# Editing a nanobody against a Planococcaceae DUF2007 domain-containing protein

Target sequence: MLFSKHKCLIYTAFGNEKYYRVVNKLIEYGVSYETVSISRPSLNVNFARNNTTQYDIYVKEEDKHKAQQVIHV

Starting nanobody, numbered sequentially along the chain: EVQLVESGGGQVETGGSLRLSCQASGSTSGIELYAWFRQRPGKEREFVATIFSFGNPTTYGSSVKGRFTISRDNAKSTVYLQMNSLKPEDTAVYYCYANANPGESWGQGTQVTVSS

Backbone model:
Amino acid sequence: MLFSKHKCLIYTAFGNEKYYRVVNKLIEYGVSYETVSISRPSLNVNFARNNTTQYDIYVKEEDKHKAQQVIHV
Amino acid sequence: EVQLVESGGGQVETGGSLRLSCQASGSTSGIELYAWFRQRPGKEREFVATIFSFGNPTTYGSSVKGRFTISRDNAKSTVYLQMNSLKPEDTAVYYCYANANPGESWGQGTQVTVSS
């Protein structure tokens, strides 16, 4: 993933449920976004799964304030 | 790159039904969500429905909830909008949208006209 200098990180979500809720708000209000996802596997090799995908959600700098408002409603 | 082509628009009477289709092509395996938007004459483009590729959760705009259903066929890389109980205010150009993250794509639109 290449970072655009014209994009701002506006939210970091852990797990799909929170990610979908934020993205749905952005889509509902017509805000373009880009996501970088990071899967962080457990350091333990036992059967305890650490399935927490981190989603860093970016928007264009001109949309920053709109995005911040819509994701908190 | 993802290309989207809508079809299924046309003229229908109030109370009628139409099913729109959107065929995705290109690098479709990376698409994380599809959406439908519409633009009424003289109005801004507005949200209609979303569907995520993983698990297929859906969301609808308040004006279409209960009447429209978004769905997809993963094997065909196709998304659908079933529009029931159509009203004259549903007259618009309907656009398919996909986000392959990175990158969003828009279709060219298909006209839906609902007559009285």

Every structure and outcome here is a model's prediction, not an experimental measurement.

## 1. I31V/F54I/N99A

In the starting binder, our first incumbent, Phe54 in CDR2 makes a backbone hydrogen bond to target Tyr20, and Asn99 in CDR3 rests against target Tyr33. Ile31 in CDR1 has no steady contact.

The edited design is expected to be a weaker binder. It cannot be placed reliably on the target, so contacts offer no explanation.

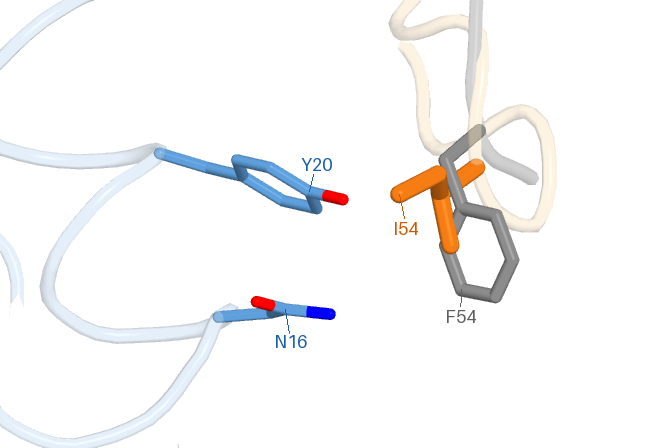
F54I beside target Asn16 and Tyr20, with the old side chain gray, the new one orange and target residues blue. Throughout, dashed lines are the polar contacts of just the one model drawn; only those that persist from model to model count as bonds in the text.

## 2. S53T/N99A

Binder Ser53 in CDR2 makes no lasting contact, while Asn99 lies against target Tyr33.

Predicted binding is essentially unchanged, and the incumbent stays. Thr53 remains unengaged, Ala99 grazes target Tyr33, and binder Phe54 gains packing against target Asn16 and Tyr20. The asparagine's amide seems dispensable.

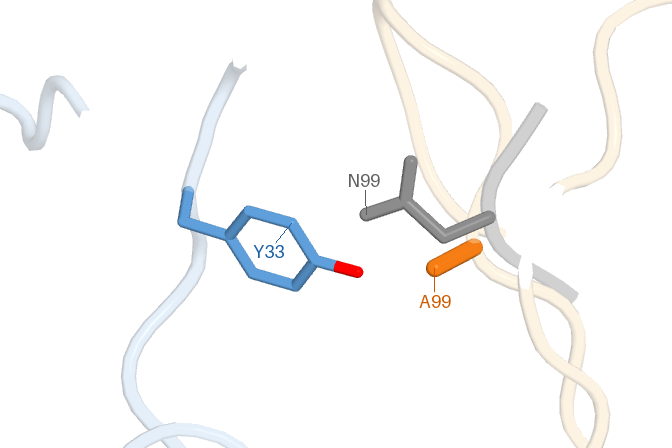
N99A beside target Tyr33.

## 3. T50A/E104T

Binder Thr50 in CDR2 hydrogen-bonds to target Asn24 and contacts Ile27. Glu104 in CDR3 hydrogen-bonds to target Ser32.

These edits are predicted to diminish binding, and no trustworthy pose emerges. Losing the threonine hydroxyl or the glutamate's reach could be responsible.

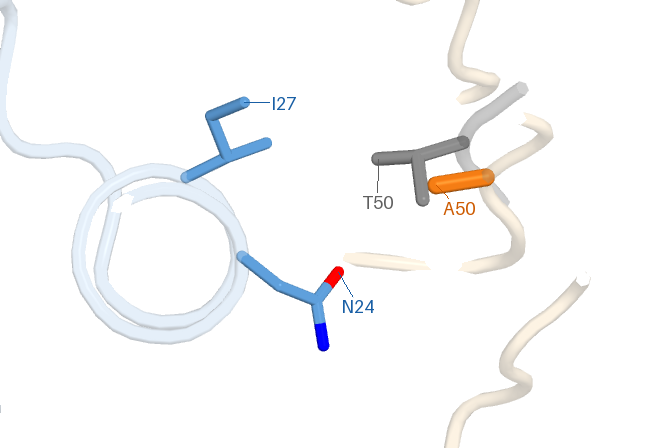
T50A beside target Asn24 and Ile27.

## 4. S53T/T59Y/N99A

Binder Thr59 in CDR2 hydrogen-bonds to target Asn24. As before, Ser53 is unengaged and Asn99 meets target Tyr33.

This design is expected to be a far stronger binder and becomes the incumbent, carrying all three edits forward. Tyr59 lies against target Tyr20, Arg21 and Asn24, while Thr53 and Ala99 behave as in design 2. Binder Glu32 gains packing with target Tyr33, though Thr50 loses target Ile27 and Glu104 loses its bond to target Ser32.

Only T59Y separates this design from design 2, so it earns the credit in this background. The broad ring probably covers helix surface that a short threonine cannot reach.

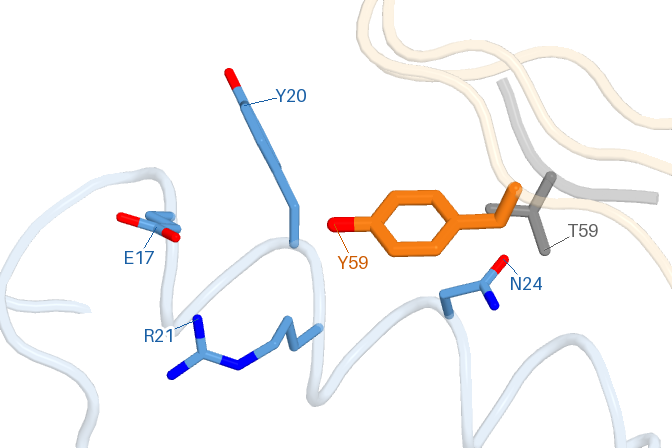
T59Y beside target Glu17, Tyr20, Arg21 and Asn24.

## 5. L33A/G55E/G103S

In the incumbent, Leu33 in CDR1 contacts target Ile27, Gly55 in CDR2 has no steady partner, and Gly103 in CDR3 brushes target Met1.

The combination is predicted to diminish binding. The nanobody adopts a different pose, with Ala33 against target Phe14 and neither Glu55 nor Ser103 engaged. Replacing glycines may restrict the loops' shapes, but no edit is isolated.

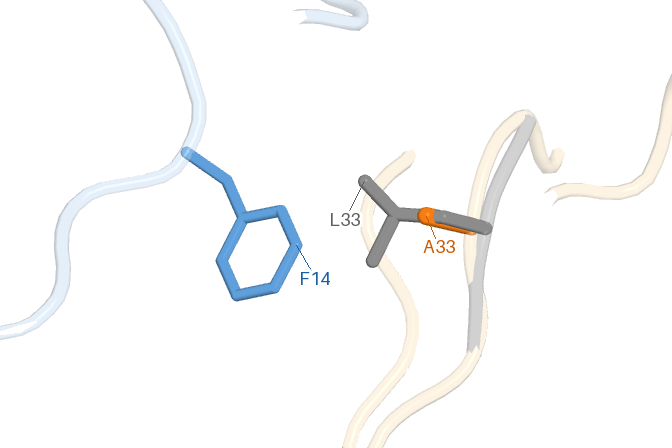
L33A beside target Phe14, with the old binder laid onto the new pose.

## 6. F54L/P102Y/E104D

Binder Pro102 in CDR3 sits against target Glu34. Phe54 only skims target Asn16 and Tyr20, as Glu104 does target Ser32.

A much weaker binder is expected, with no dependable placement. One possibility is that proline's rigid ring holds CDR3 against the target strand in a way tyrosine cannot.

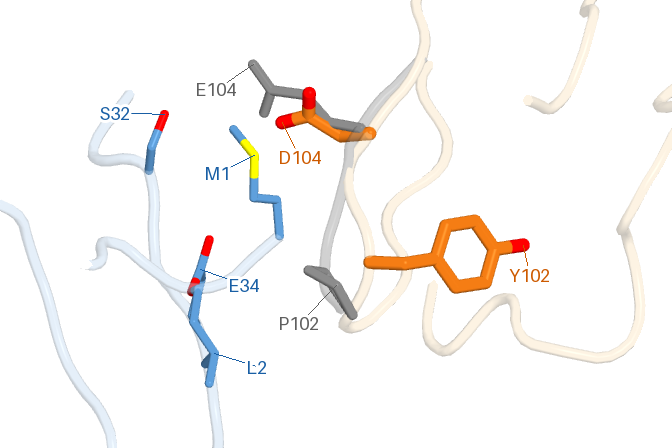
P102Y/E104D laid onto the earlier pose, near target Met1, Leu2, Ser32 and Glu34.

## 7. E32P/F54Y/Y59L

Binder Glu32 in CDR1 both hydrogen-bonds and packs with target Tyr19 and Tyr33. Phe54 makes its light contacts, and Tyr59 spans target Tyr20, Arg21 and Asn24.

Together the edits are predicted to diminish binding sharply. The pose is uncertain, but proline lacks the carboxylate and leucine the aromatic face, so two anchors may be lost at once.

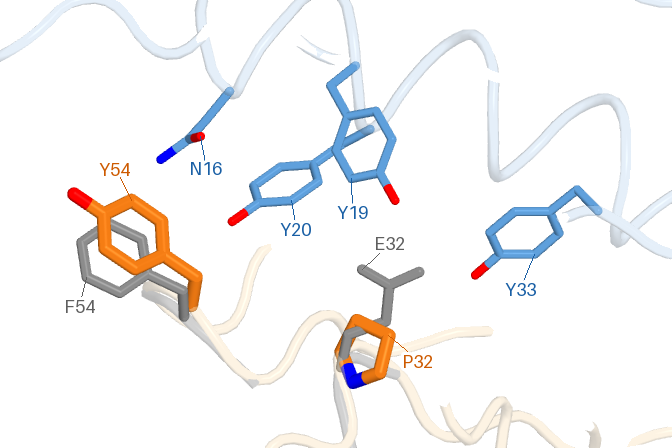
E32P/F54Y laid onto the earlier pose, near target Asn16, Tyr19, Tyr20 and Tyr33.

## 8. F52Y/F54L

Binder Phe52 in CDR2 nestles against target Tyr20 and Val23, while Phe54 grazes target Asn16 and Tyr20.

This design is expected to be a weaker binder. Tyr52 keeps the packing and adds hydrogen bonds to target Asn24 and the Tyr20 backbone; Leu54 stays peripheral. Binder Asn101 gains a bond to target Thr35, but Glu32 loses packing with target Tyr33, and Tyr59 with target Arg21. The new bonds may not repay these losses and the cost of stripping water from a hydroxyl.

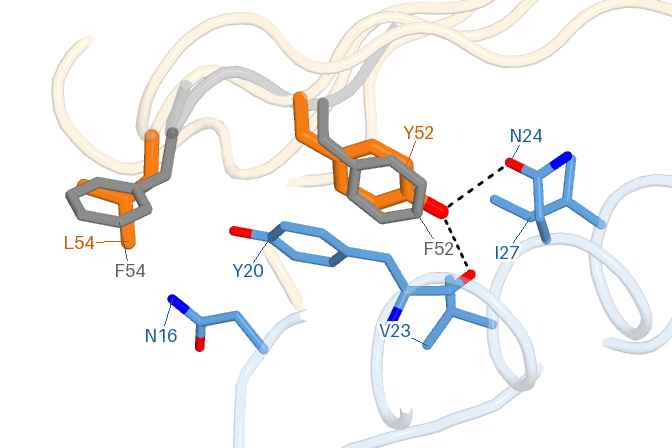
F52Y/F54L beside target Asn16, Tyr20, Val23, Asn24 and Ile27.

## 9. F52Y/F54E

The same binder rings change: Phe52, against target Tyr20 and Val23, and Phe54, at the interface's edge.

The pair is predicted to diminish binding greatly. Tyr52 bonds to the target Tyr20 backbone but not Asn24, and Glu54 makes only glancing contact. Binder Asn101 and Glu32 respond as in design 8, and Tyr97 loses target Ile27. Since only position 54 differs between these designs, glutamate appears less suitable than leucine, perhaps because charge is unwelcome beside target Tyr20.

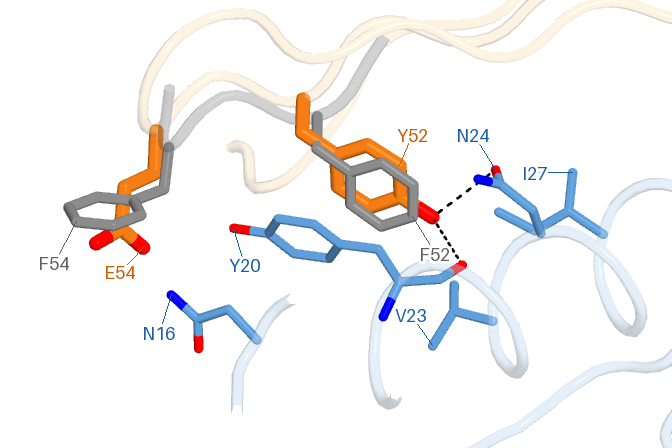
F52Y/F54E beside target Asn16, Tyr20, Val23, Asn24 and Ile27.

## 10. P57Y/P102E

Binder Pro57 in CDR2 leans on target Tyr20, and Pro102 on target Glu34.

The result is expected to be a far weaker binder. Tyr57 retains its partner, but Glu102 merely brushes target Met1, and binder Asn101 loses its bond to the target Thr35 backbone. Binder Tyr59 trades target Tyr20 and Arg21 for a bond to Glu28, while Phe54 gains target Tyr19 and Tyr20. Repulsion from target Glu34 or the loss of proline rigidity could explain the disruption.

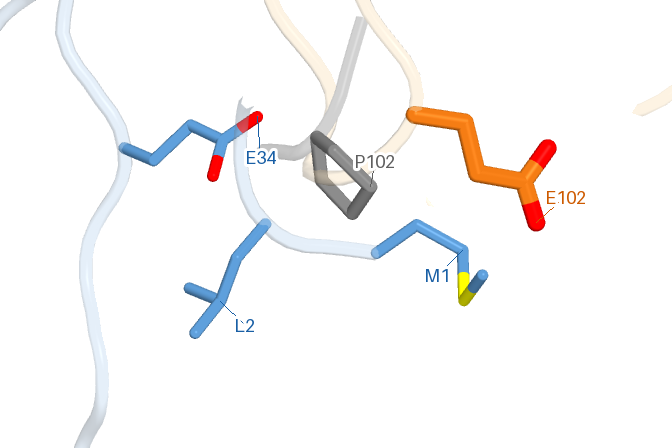
P102E beside target Met1, Leu2 and Glu34.

## 11. F52W/F54Y/G103E

Binder Phe52 covers target Tyr20 and Val23. Phe54 lightly touches target Asn16 and Tyr20, and Gly103 target Met1.

These edits are predicted to diminish binding. Trp52 additionally reaches target Tyr19, Tyr54 stays marginal and Glu103 finds no partner, while binder Tyr59 loses target Arg21. The bulkier ring may disturb neighboring packing, though its effect is not isolated.

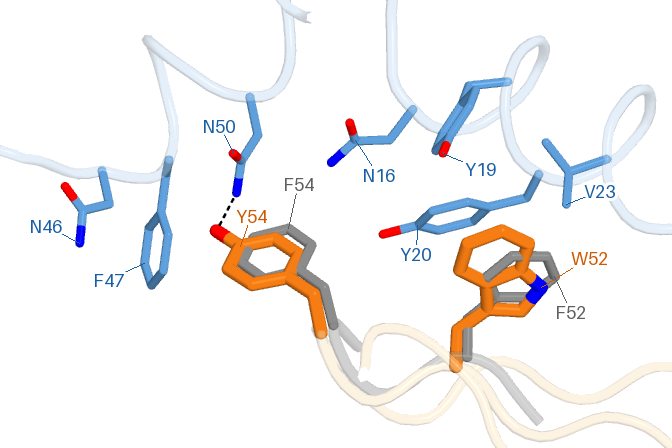
F52W/F54Y with target residues including Asn16, Tyr19, Tyr20 and Val23.

## 12. E32D/Y59T/P102G

Binder Glu32 bridges target Tyr19 and Tyr33, Tyr59 lies along the target helix, and Pro102 meets target Glu34.

A far weaker binder is expected, and its placement is unresolved. Undoing T59Y probably contributes, as may aspartate's shorter reach and glycine's flexibility.

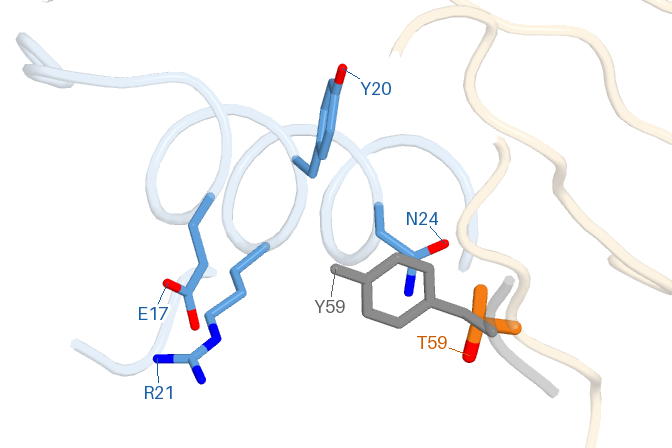
Y59T beside target Glu17, Tyr20, Arg21 and Asn24.

## 13. E32Y/F54Y/Y59A

Binder Glu32 bonds to target Tyr19 and Tyr33, Phe54 sits at the rim, and Tyr59 covers target Tyr20, Arg21 and Asn24.

This set is predicted to diminish binding severely. There is no reliable complex to inspect, but removing both the carboxylate at 32 and the ring at 59 is a plausible cause.

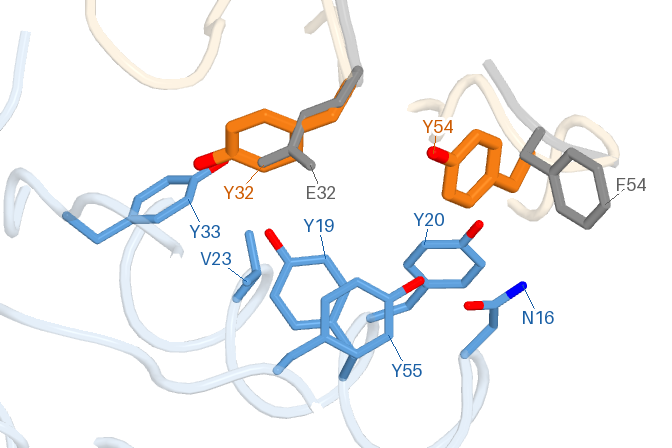
E32Y/F54Y laid onto the earlier pose, with target residues including Asn16, Tyr19, Tyr20 and Tyr33.

## 14. E32R/P102T

Binder Glu32 engages target Tyr19 and Tyr33, and Pro102 rests on target Glu34.

This design is expected to be a much weaker binder. The pose shifts, neither new residue holds a contact, and binder Tyr97 and Asn101 lose target Ile27 and Thr35, respectively. Arginine's side chain cannot accept hydrogen bonds as glutamate does, and threonine may loosen CDR3. Keeping Tyr59 is apparently not enough.

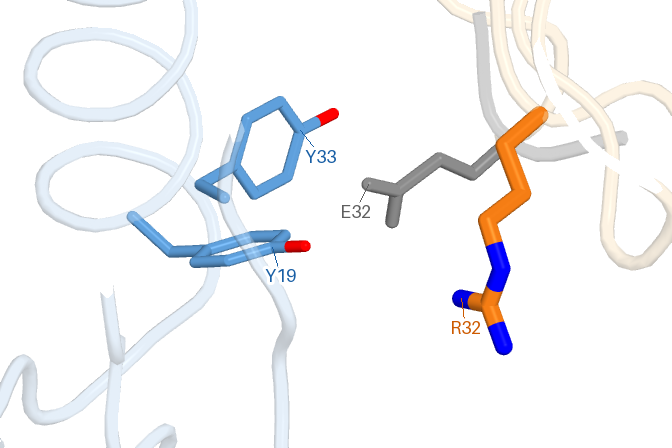
E32R beside target Tyr19 and Tyr33.

## 15. L33A/N56G

Binder Leu33 touches target Ile27, while Asn56 in CDR2 has no steady contact.

The pair is predicted to boost binding, and both edits enter the new incumbent. Ala33 grazes target Ile27 and Gly56 target Tyr20. Binder Phe52 gains packing with target Asn24, though Tyr59 loses target Arg21, so that contact appears nonessential. Smaller residues may let CDR2 settle against the helix. Neither edit can be credited alone, particularly as L33A also appears in design 5.

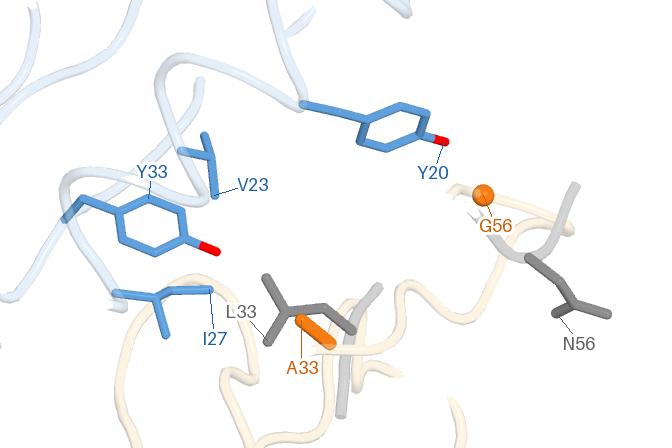
L33A/N56G beside target Tyr20, Val23, Ile27 and Tyr33.

## 16. F52P/F54M

Binder Phe52 now contacts target Tyr20, Val23 and Asn24, while Phe54 has no steady partner.

The edits are predicted to diminish binding substantially, leaving no credible pose. Proline removes a central aromatic ring and may also distort CDR2.

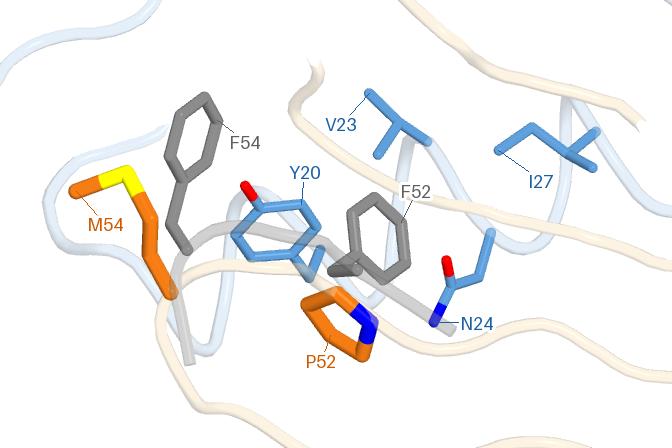
F52P/F54M beside target Tyr20, Val23, Asn24 and Ile27.

## What this target wants

The best design is design 15, carrying L33A/S53T/N56G/T59Y/N99A. It is expected to be a far stronger binder than the start, with moderate confidence in its modelled interface.

Final sequence: EVQLVESGGGQVETGGSLRLSCQASGSTSGIEAYAWFRQRPGKEREFVATIFTFGGPTYYGSSVKGRFTISRDNAKSTVYLQMNSLKPEDTAVYYCYAAANPGESWGQGTQVTVSS

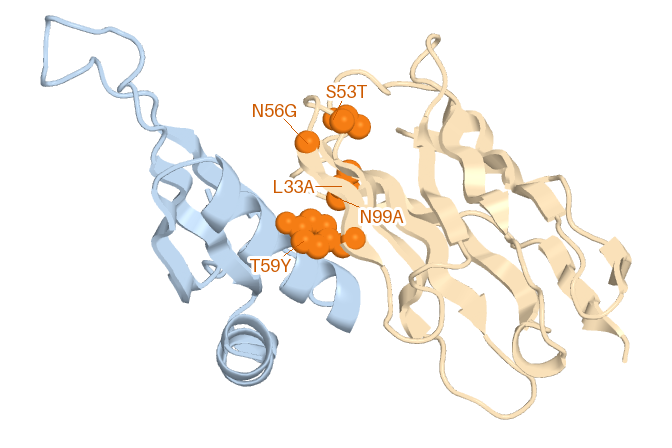
The final complex, target pale blue and binder pale orange, with side chains that differ from the start as orange spheres.

The predictions favor aromatic coverage of the target helix. The clearest evidence supports binder Tyr59, over target Tyr20 and Asn24. Binder Phe52 and Pro57 add packing, Thr50 bonds to target Asn24, and Tyr97 and framework Phe37 and Phe47 cover target Ile27 and Glu28.

They also favor keeping binder Glu32 to bridge target Tyr19 and Tyr33. In CDR3, Asn101 bonds to the target Thr35 backbone, Pro102 rests on target Glu34, and Glu104 bonds to target Ser32. Small residues suit binder positions 33 and 56 in combination.

The predictions discourage replacing binder Glu32, Phe52, Tyr59 or Pro102, or placing glutamate at 54, although most of this evidence comes from combined edits. Extra hydrogen bonds are no guarantee of stronger predicted binding when the surrounding packing suffers.